# Editing a minibinder against a Bacteroidota thioredoxin family protein

Target sequence: MHFKKNEVLIGILFVLFTLTLSAQEKTSDFDKIKAKAAAENKNILLIFQGSDWCAPCMKLEKEIWSSDEFKLYAADHWVVYKADFPRKKQNQPDSEQLTFNKHLAEKYNPKGFFPFVAMLDKNGKVLGETGYKKLSPGEYLEHLESISKK

Starting binder, 81 residues: ENVESVEEAIEKIKEGAREFLESIGIDASKHLKSFDQFKDLKDAIDYGLDIVEYYLEDEEYSKDESKAVMLKFKKFLESLQ

Here is the predicted structure of the unmutated complex.
């Protein structure tokens, strides 16, 4: 029967095609962050923090991230992502989010500093990195821009 | 150079931070690791002050014995400023 080989080959191609479509539907959250950055032509500001144990992280949140000056500038210049690593069970993100944040830390914060900040381009290339600095919002924004120039 | 380098001073800050955090039952490992990022003594001092001041203001952690350890560490940091 001359169609048997063609029918099997077509069936294998269809299964391979559907498998690749299913894999594409599980696009990582970081691919979504990079896609947003590309669509808006913005860099990515990646923040590693411990929201319920890291006192300097809480200081940055209170004095920098929550400030009007930072929020207005960041909304116009960056896609901001906070990778949080809480200690208390009630504060844990769901297991998928936690796994995603751990993968980001393995790639962009391998030394495990908290707080730690990385500026990435829209492709995920590191432009610059910084640790904790006790600065005003305006000074901190200047610092972020200075580490991003390469 | 002189007797105490910036690296040596940061190591003393790390030792003081370990002592007080352990005295109040806090896992120090992530804080202590984070001191390795600092090249300027000021940044390490500011980091240490933010940690110790946070716990000094928390009634749950400010017991007599632990408070004394924290105040000793804070005074040490202030002496480096």
């Amino acid at each position: 029967m001359h169609f048997k080989k063609n029918e099997v080959l077509i069936g294998i191609l269809f299964v391979l095609f559907t498998l690749t479509l299913s894999a594409q539907e599980k696009t990582s959250d970081f691919d979504k962050i990079k896609a947003k950055a590309a669509a808006e032509n913005k860099n990515i500001l990646l923040i590693f923090q411990g929201s319920d144990w890291c006192a300097p992280c809480m200081k940055l949140e209170k004095e920098i991230w929550s400030s009007d000056e930072f929020k207005l500038y960041a909304a116009d210049h960056w896609v901001v992502y906070k990778a949080d690593f809480p200690r208390k069970k009630q504060n844990q993100p769901d297991s998928e989010q936690l796994t995603f944040n751990k993968h980001l830390a393995e790639k962009y914060n391998p030394k495990g500093f908290f707080p730690f900040v990385a500026m990435l381009d829209k492709n995920g290339k590191v432009l610059g990195e910084t640790g904790y600095k006790k600065l005003s919002p305006g000074e901190y924004l200047e610092h972020l821009e200075s580490i991003s120039k390469k | 150079e002189n007797v105490e380098s910036v690296e040596e001073a940061i190591e003393k800050i790390k030792e003081g931070a370990r002592e007080f955090l352990e005295s109040i039952g806090i896992d120090a490992s992530k804080h202590l690791k984070s001191f390795d990022q600092f090249k300027d003594l000021k940044d390490a001092i500011d980091y240490g002050l933010d940690i110790v001041e946070y716990y000094l203001e928390d009634e749950e952690y400010s017991k007599d014995e632990s408070k004394a350890v924290m105040l000793k560490f804070k005074k040490f940091l202030e002496s480096l400023q």

The target is a thioredoxin family protein from Bacteroidota. Its site includes a helical patch (A55, P56, M58, K59) and loops bearing aromatic residues (W53, F113, F114, Y132) and positive charges (R87, K111, K133, K134). The binder's second helix lies against target W53 and G112 to F114, while its third meets the helical patch and target Y132 to K134.

All structures and binding effects here are computational predictions, with no experimental measurement behind them. Each mutant is made from, and compared with, the working design: the best so far, initially the starting binder. Edited positions always belong to the binder.

## 1. Positions 34 and 54

Binder S34 hydrogen-bonds to the target's F114 backbone, and binder Y54 rests against target A55 and M58. Does binding go down after S to W at position 34 and Y to F at position 54?

Prediction: Yes, sharply. W34 touches target W53, F113 and F114 and bonds to the G112 backbone instead, while F54 keeps only target A55. Binder K30 and H31 lose their packing, suggesting that the bulky tryptophan displaces its neighbors. Neither edit is kept.

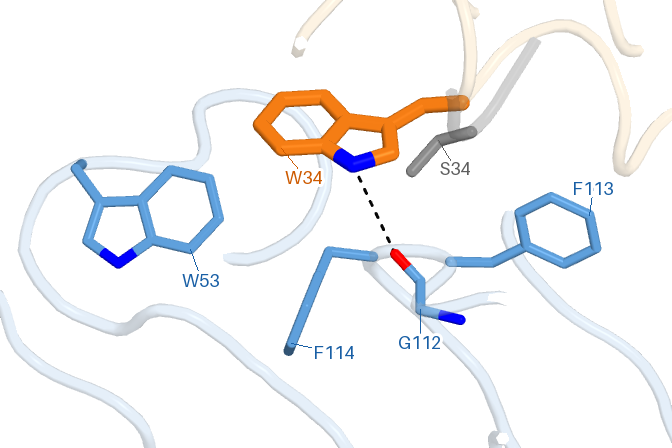
S to W at position 34 beside target W53, G112, F113 and F114, with the old side chain gray, the new one orange and target residues blue. Only one of the repeated predictions is pictured each time, with dashes for its possible hydrogen bonds; the text goes by what most predictions agree on, which may be fewer bonds.

## 2. Positions 46 and 47

Binder D46 touches target K134; binder Y47 contacts target P56 and Y132 and hydrogen-bonds to the F114 backbone. How do D to Q at position 46 and Y to W at position 47 affect affinity?

Prediction: Affinity decreases greatly, and both edits are dropped. No reliable bound arrangement emerges. Tryptophan lacks tyrosine's hydroxyl and glutamine removes a charge near a lysine, so either could contribute.

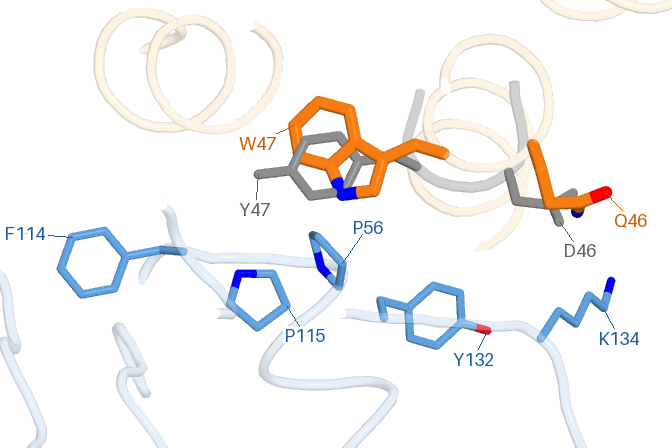
Y to W at position 47 and D to Q at position 46, with target P56, F114, Y132 and K134.

## 3. Positions 38 and 50

Binder loop residue F38 touches target Y132. Binder D50 contacts target P56 and K59, hydrogen-bonds to Y132 and forms a salt bridge with K134. True or false: F to W at position 38 with D to Q at position 50 strengthens binding?

Prediction: False; binding gets much weaker, and the working design stands. The mutant cannot be placed with confidence. A larger ring may crowd the target, while glutamine gives up the salt bridge.

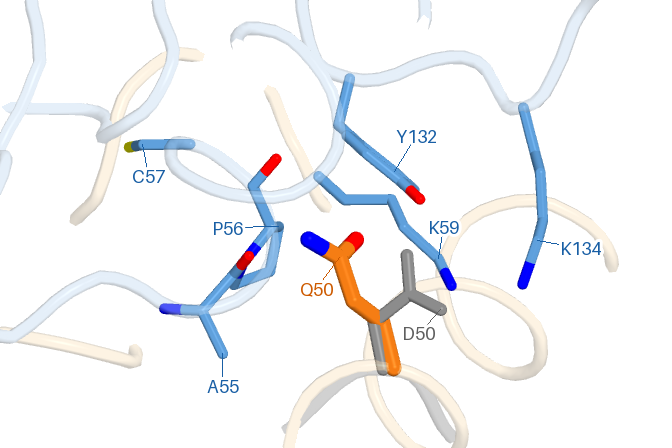
D to Q at position 50, overlaid on the earlier pose, with target P56, K59, Y132 and K134.

## 4. Positions 33 and 34

Binder K33 lies against target G112 and F113, next to the hydrogen bond made by binder S34. What is the net effect of K to R at position 33 and S to K at position 34?

Prediction: A large net loss in binding, so neither edit stays. The new contacts are uncertain, but lysine may be too long for the spot where serine meets the target backbone.

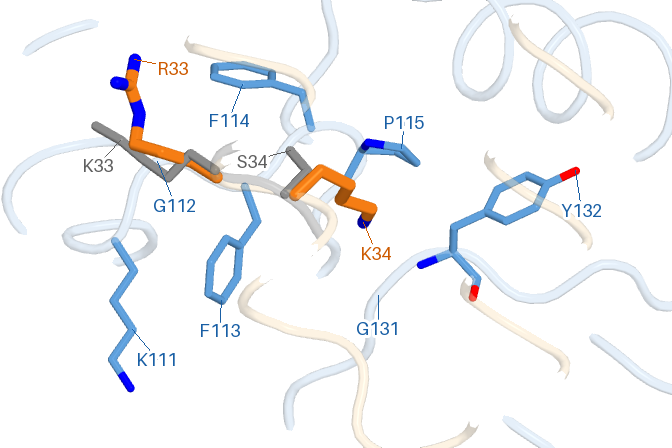
K to R at position 33 and S to K at position 34, on the earlier pose, near target K111 to P115.

## 5. Positions 38 and 42

Binder F38 leans on target Y132, while binder K42 only grazes target K134. Do F to Y at position 38 and K to L at position 42 affect binding?

Prediction: They seem to: binding weakens greatly, and both are discarded. Without a dependable bound structure, contacts cannot explain the loss.

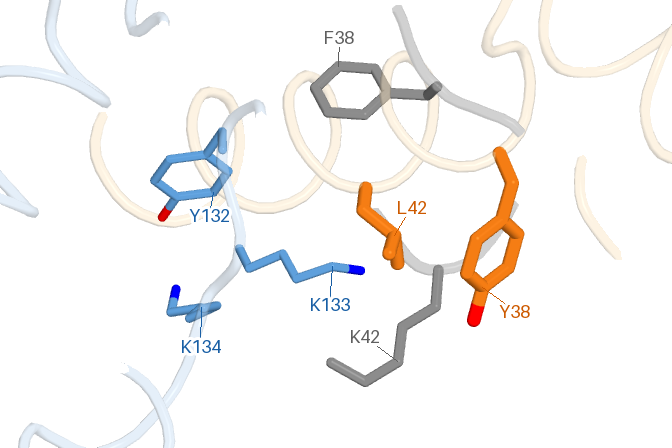
F to Y at position 38 and K to L at position 42, on the earlier pose, near target Y132 to K134.

## 6. Positions 38 and 42

The same binder residues sit by target Y132 and K134. Does binding fall with F to I at position 38 and K to R at position 42?

Prediction: Yes, it falls, and the working design is unchanged. Neither new residue holds a steady contact, although binder Q37 gains target F116 and a bond to the T130 backbone. Lost aromatic packing may outweigh those gains.

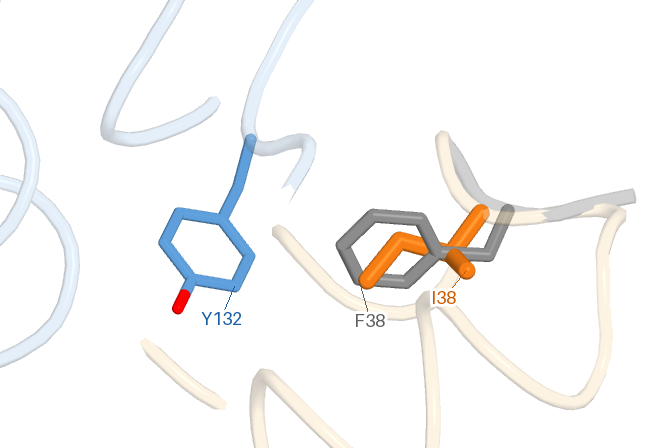
F to I at position 38, with target Y132.

## 7. Positions 42 and 51

In the third helix, binder K42 skims target K134 and binder I51 sits against target P56. What do K to I at position 42 and I to V at position 51 do to affinity?

Prediction: Affinity decreases steeply, and the pair is set aside. The binder's placement is unresolved. Valine may be too short to cover the proline, though its effect is not isolated.

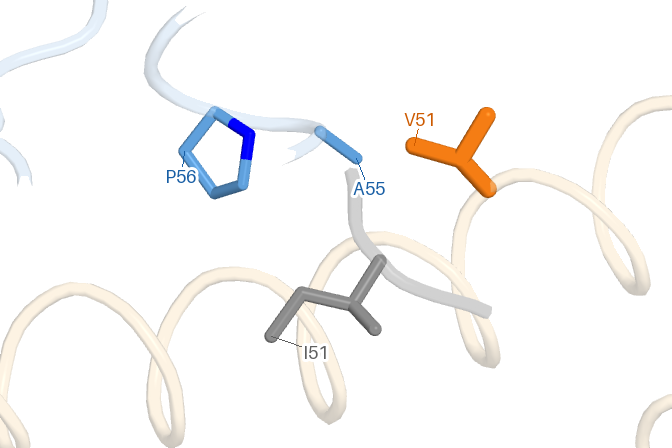
I to V at position 51, on the earlier pose, with target A55 and P56.

## 8. Positions 37 and 43

Binder Q37 contacts target F113, and binder D43 forms a salt bridge with target K133. True or false: Q to V at position 37 with D to E at position 43 strengthens binding?

Prediction: False; binding gets far weaker, and neither is retained. No trustworthy complex emerges. Valine suits helices less well than glutamine, and glutamate's extra length may misalign the salt bridge.

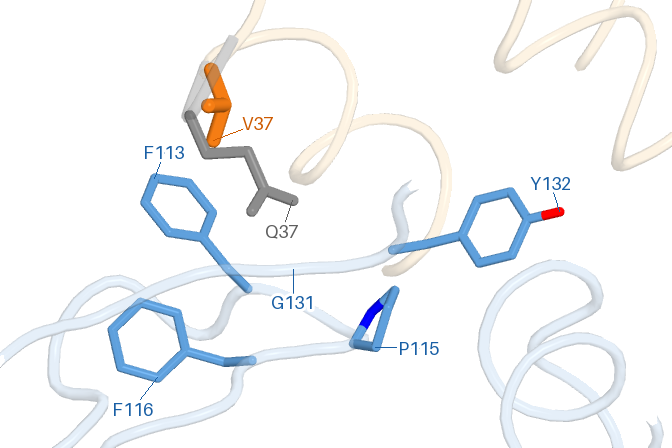
Q to V at position 37, with target F113, P115, F116 and Y132.

## 9. Positions 47 and 50

Binder Y47 and D50 both touch target P56 and Y132, and both make polar bonds. What is the net effect of Y to I at position 47 and D to Y at position 50?

Prediction: A heavy net loss in binding, so the working design stays. The new contacts are unclear. Isoleucine's side chain cannot hydrogen-bond to the target backbone, and a ring may not fit at position 50.

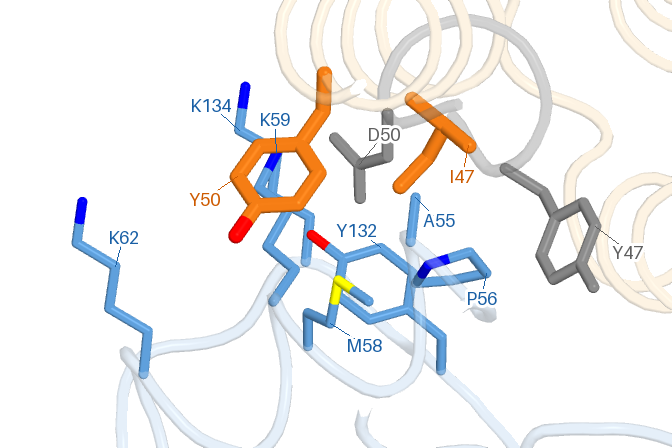
D to Y at position 50 and Y to I at position 47, with target P56, K59, Y132 and K134.

## 10. Positions 46 and 47

Binder D46 meets target K134, and binder Y47 spans target P56, F114 and Y132. Do D to L at position 46 and Y to E at position 47 alter binding?

Prediction: They appear to: binding weakens severely, and both are rejected. The mutant finds no convincing position, perhaps because glutamate buries a charge where a ring had packed.

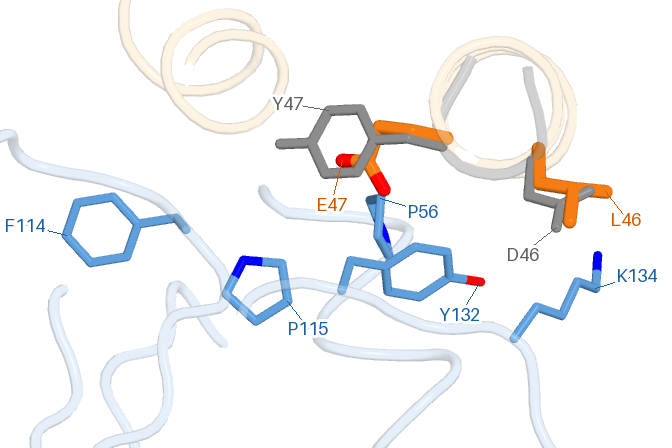
Y to E at position 47 and D to L at position 46, on the earlier pose, with target P56, F114, Y132 and K134.

## 11. Positions 37 and 42

Binder Q37 rests on target F113, and binder K42 brushes target K134. Does binding drop after Q to I at position 37 and K to F at position 42?

Prediction: Yes, a long way, and neither edit is adopted. The bound geometry is uncertain. Isoleucine, like valine, is nonpolar and branches near the backbone, which may suit position 37 poorly.

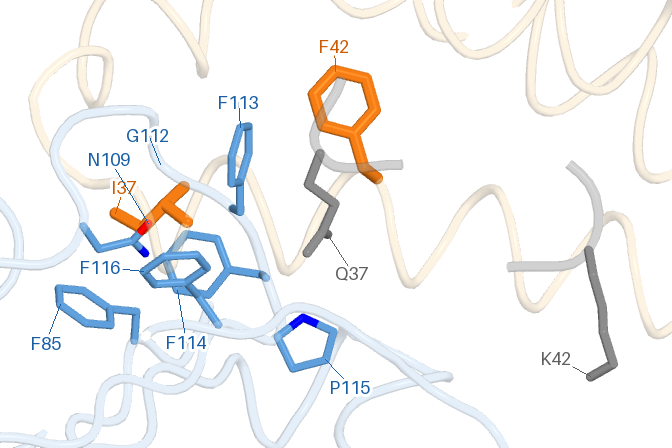
Q to I at position 37 and K to F at position 42, on the earlier pose, near target G112 to F116.

## 12. Positions 38 and 46

Binder F38 and D46 contact target Y132 and K134, respectively. How does affinity respond to F to E at position 38 and D to P at position 46?

Prediction: Affinity decreases sharply, and the working design holds. No reliable interface emerges. Proline may distort the third helix, while glutamate removes a hydrophobic group from the loop.

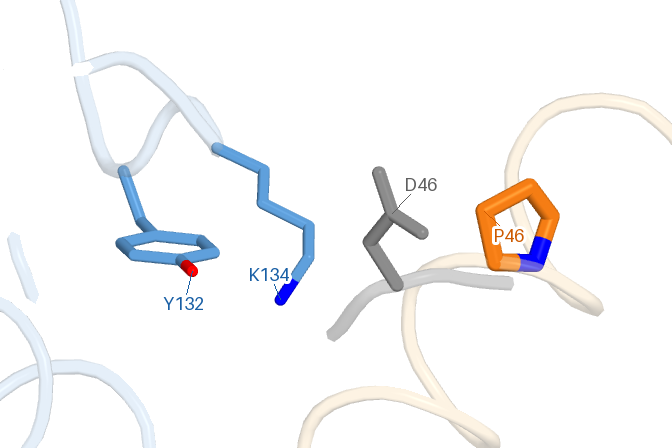
D to P at position 46, with target Y132 and K134.

## 13. Positions 36 and 55

Binder D36 touches target F113, and binder Y55 just reaches target W53. True or false: D to E at position 36 with Y to L at position 55 strengthens binding?

Prediction: False; binding gets weaker, so both are dropped. E36 keeps target F113, L55 has no lasting contact, and binder K33 shifts from target G112 to K111. These small changes do not clearly explain the loss.

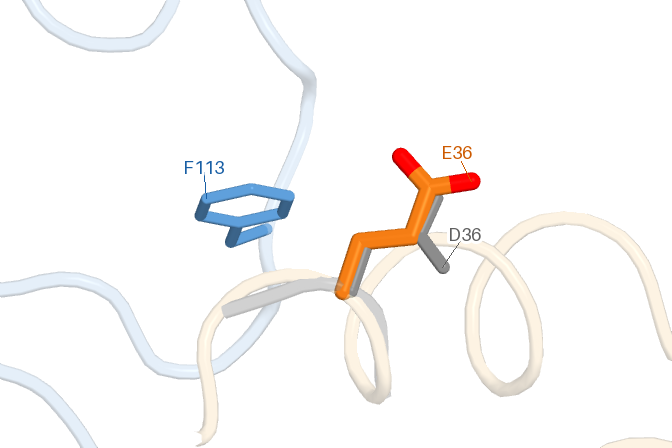
D to E at position 36, with target F113.

## 14. Positions 26 and 50

Binder loop residue I26 grazes target R87; binder D50 touches target P56 and K59 and bonds to Y132 and K134. What is the net effect of I to Q at position 26 and D to V at position 50?

Prediction: A net gain in binding, and both edits enter the working design. V50 nestles against target A55, P56, K59 and Y132, while Q26 has no steady contact. Binder F38 and Y47 no longer pack against target Y132. A compact nonpolar residue may suit this patch enough to offset the lost polar bonds, although Q26 could also contribute.

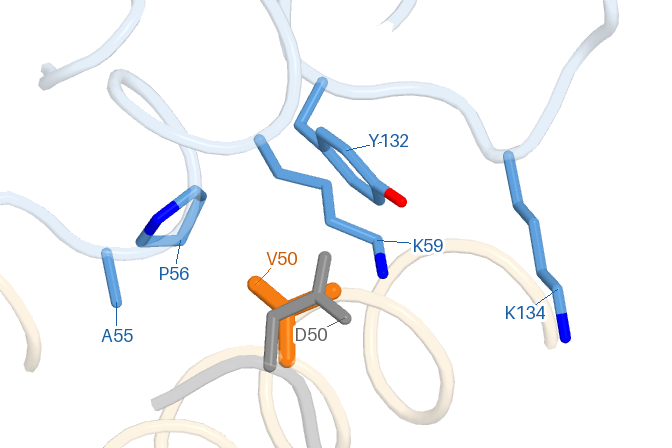
D to V at position 50, with target A55, P56, K59, Y132 and K134.

## 15. Positions 47 and 54

Binder Y47 now engages target P56 and the F114 backbone, and binder Y54 covers target A55 and M58. Do Y to A at position 47 and Y to K at position 54 affect binding?

Prediction: They seem to: binding weakens, and neither is kept. A47 scarcely reaches target P56 and Y132, and K54 retains only target A55. Losing two rings and the hydrogen bond probably outweighs binder Q37's new bond to the target's P115 backbone.

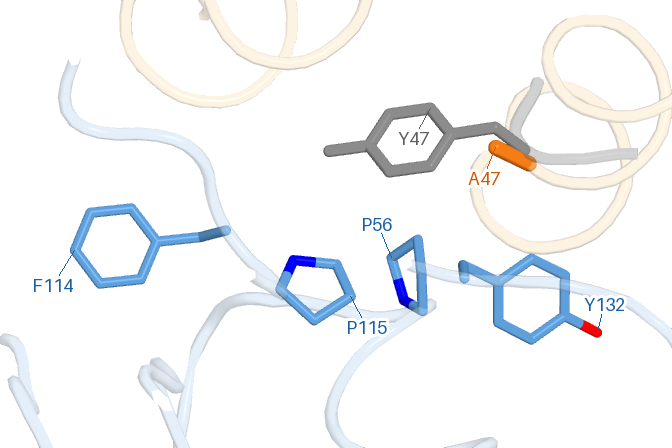
Y to A at position 47, with target P56, F114, P115 and Y132.

## 16. Positions 38 and 43

Binder F38 now only brushes target Y132, while binder D43 pairs with target K133. Does binding decline with F to H at position 38 and D to I at position 43?

Prediction: Yes, greatly, and the working design remains. H38 grazes target Y132, and I43 makes only faint contact with target Y132 and K133. The missing salt bridge is a plausible cause, though histidine may share responsibility.

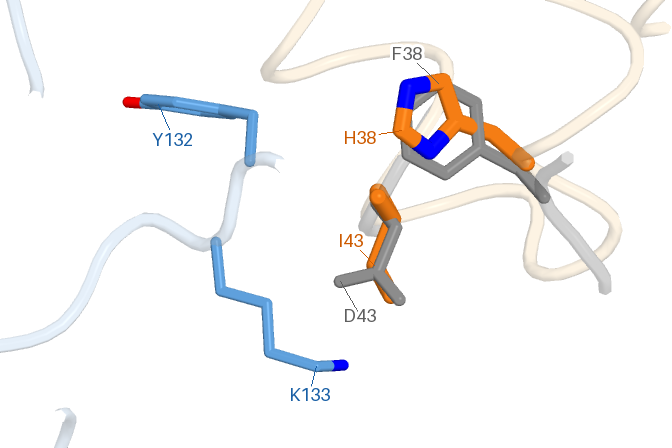
D to I at position 43 and F to H at position 38, with target Y132 and K133.

## 17. Positions 27 and 40

In the binder's loops, D27 forms a salt bridge with target R87, and D40 has no stable target contact. How do D to V at position 27 and D to N at position 40 affect affinity?

Prediction: There is no discernible effect, so neither is carried forward. V27 loses the bridge, and N40 lightly touches target K133. The bridge may be worth little, as is common when water competes for the charges.

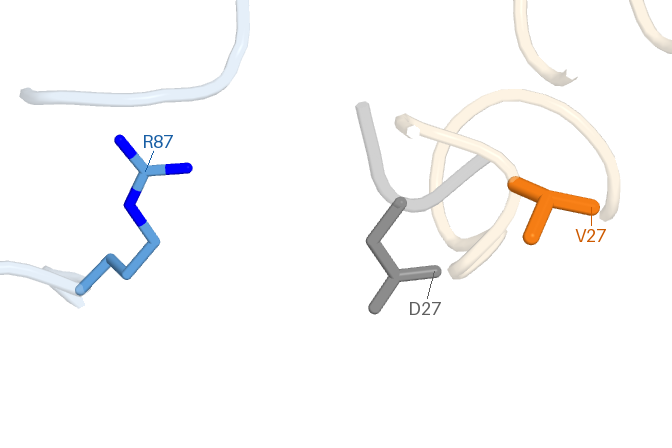
D to V at position 27, with target R87.

## 18. Positions 30 and 51

Binder K30 contacts target W53 and F114, close to the positive R87; binder I51 rests on target P56. True or false: K to A at position 30 with I to L at position 51 strengthens binding?

Prediction: True, binding improves, and both edits join the working design. A30 keeps target W53, while L51 only skims target A55 and P56. Binder H31 gains target C54, and binder K33 leaves target G112 and F113. Relief of charge repulsion is a likely reason, but neither edit is tested alone.

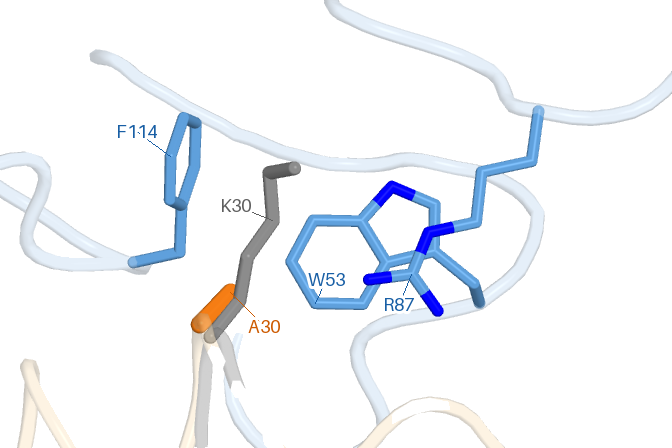
K to A at position 30, with target W53, R87 and F114.

## 19. Positions 30 and 47

Binder A30 touches target W53, and binder Y47 holds target P56 and the F114 backbone. What is the net effect of A to G at position 30 and Y to K at position 47?

Prediction: A large net loss in binding, and both are discarded. The mutant has no dependable placement. Glycine may loosen the second helix, and lysine brings positive charge to an already basic site.

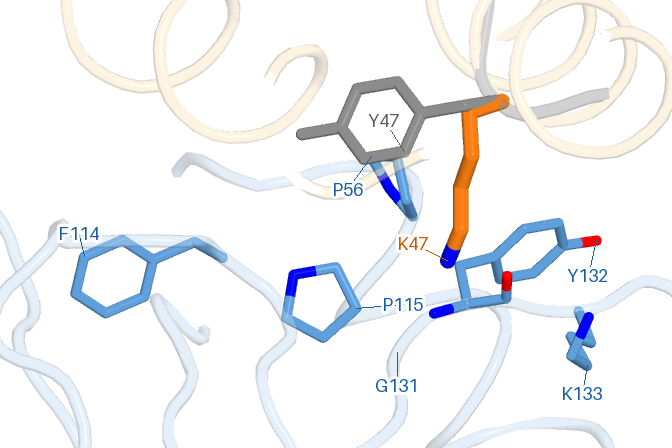
Y to K at position 47, on the earlier pose, with target P56, F114, Y132 and K133.

## What this target wants from a binder

The best design overall is: ENVESVEEAIEKIKEGAREFLESIGQDASAHLKSFDQFKDLKDAIDYGLVLVEYYLEDEEYSKDESKAVMLKFKKFLESLQ

It carries I to Q at position 26, K to A at position 30, D to V at position 50 and I to L at position 51. Its interface is modelled with confidence, and it is predicted to bind better than the starting binder.

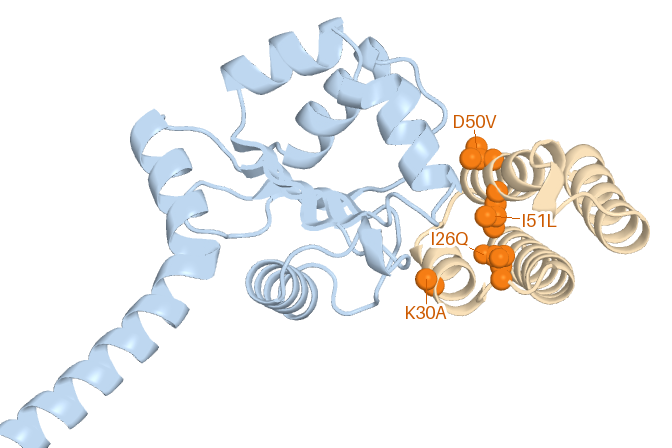
The whole final complex, target pale blue and binder pale orange, with side chains that differ from the start as orange spheres.

Because every mutant pairs two edits, preferences at single positions are inferences. In the binder's second helix, the predictions favor a small, uncharged A30 and the H31 ring against target W53, a small polar S34 bonding to the target's F114 backbone, and D36 and Q37 beside target F113.

In the third helix, they favor acidic D43 and D46 by target K133 and K134, and a tyrosine at position 47 that both covers target P56 and bonds to the F114 backbone. They also favor a compact nonpolar V50 on the helical patch and an aromatic Y54 over target A55 and M58.

The predictions argue against bulky residues at binder position 34, positive charge near target R87, and proline or glycine in the contacting helices. Every mutant that replaces binder Q37, F38, K42, D43, D46, Y47 or Y54 is predicted to bind less well, so even residues with little target contact, such as F38 and K42, call for caution.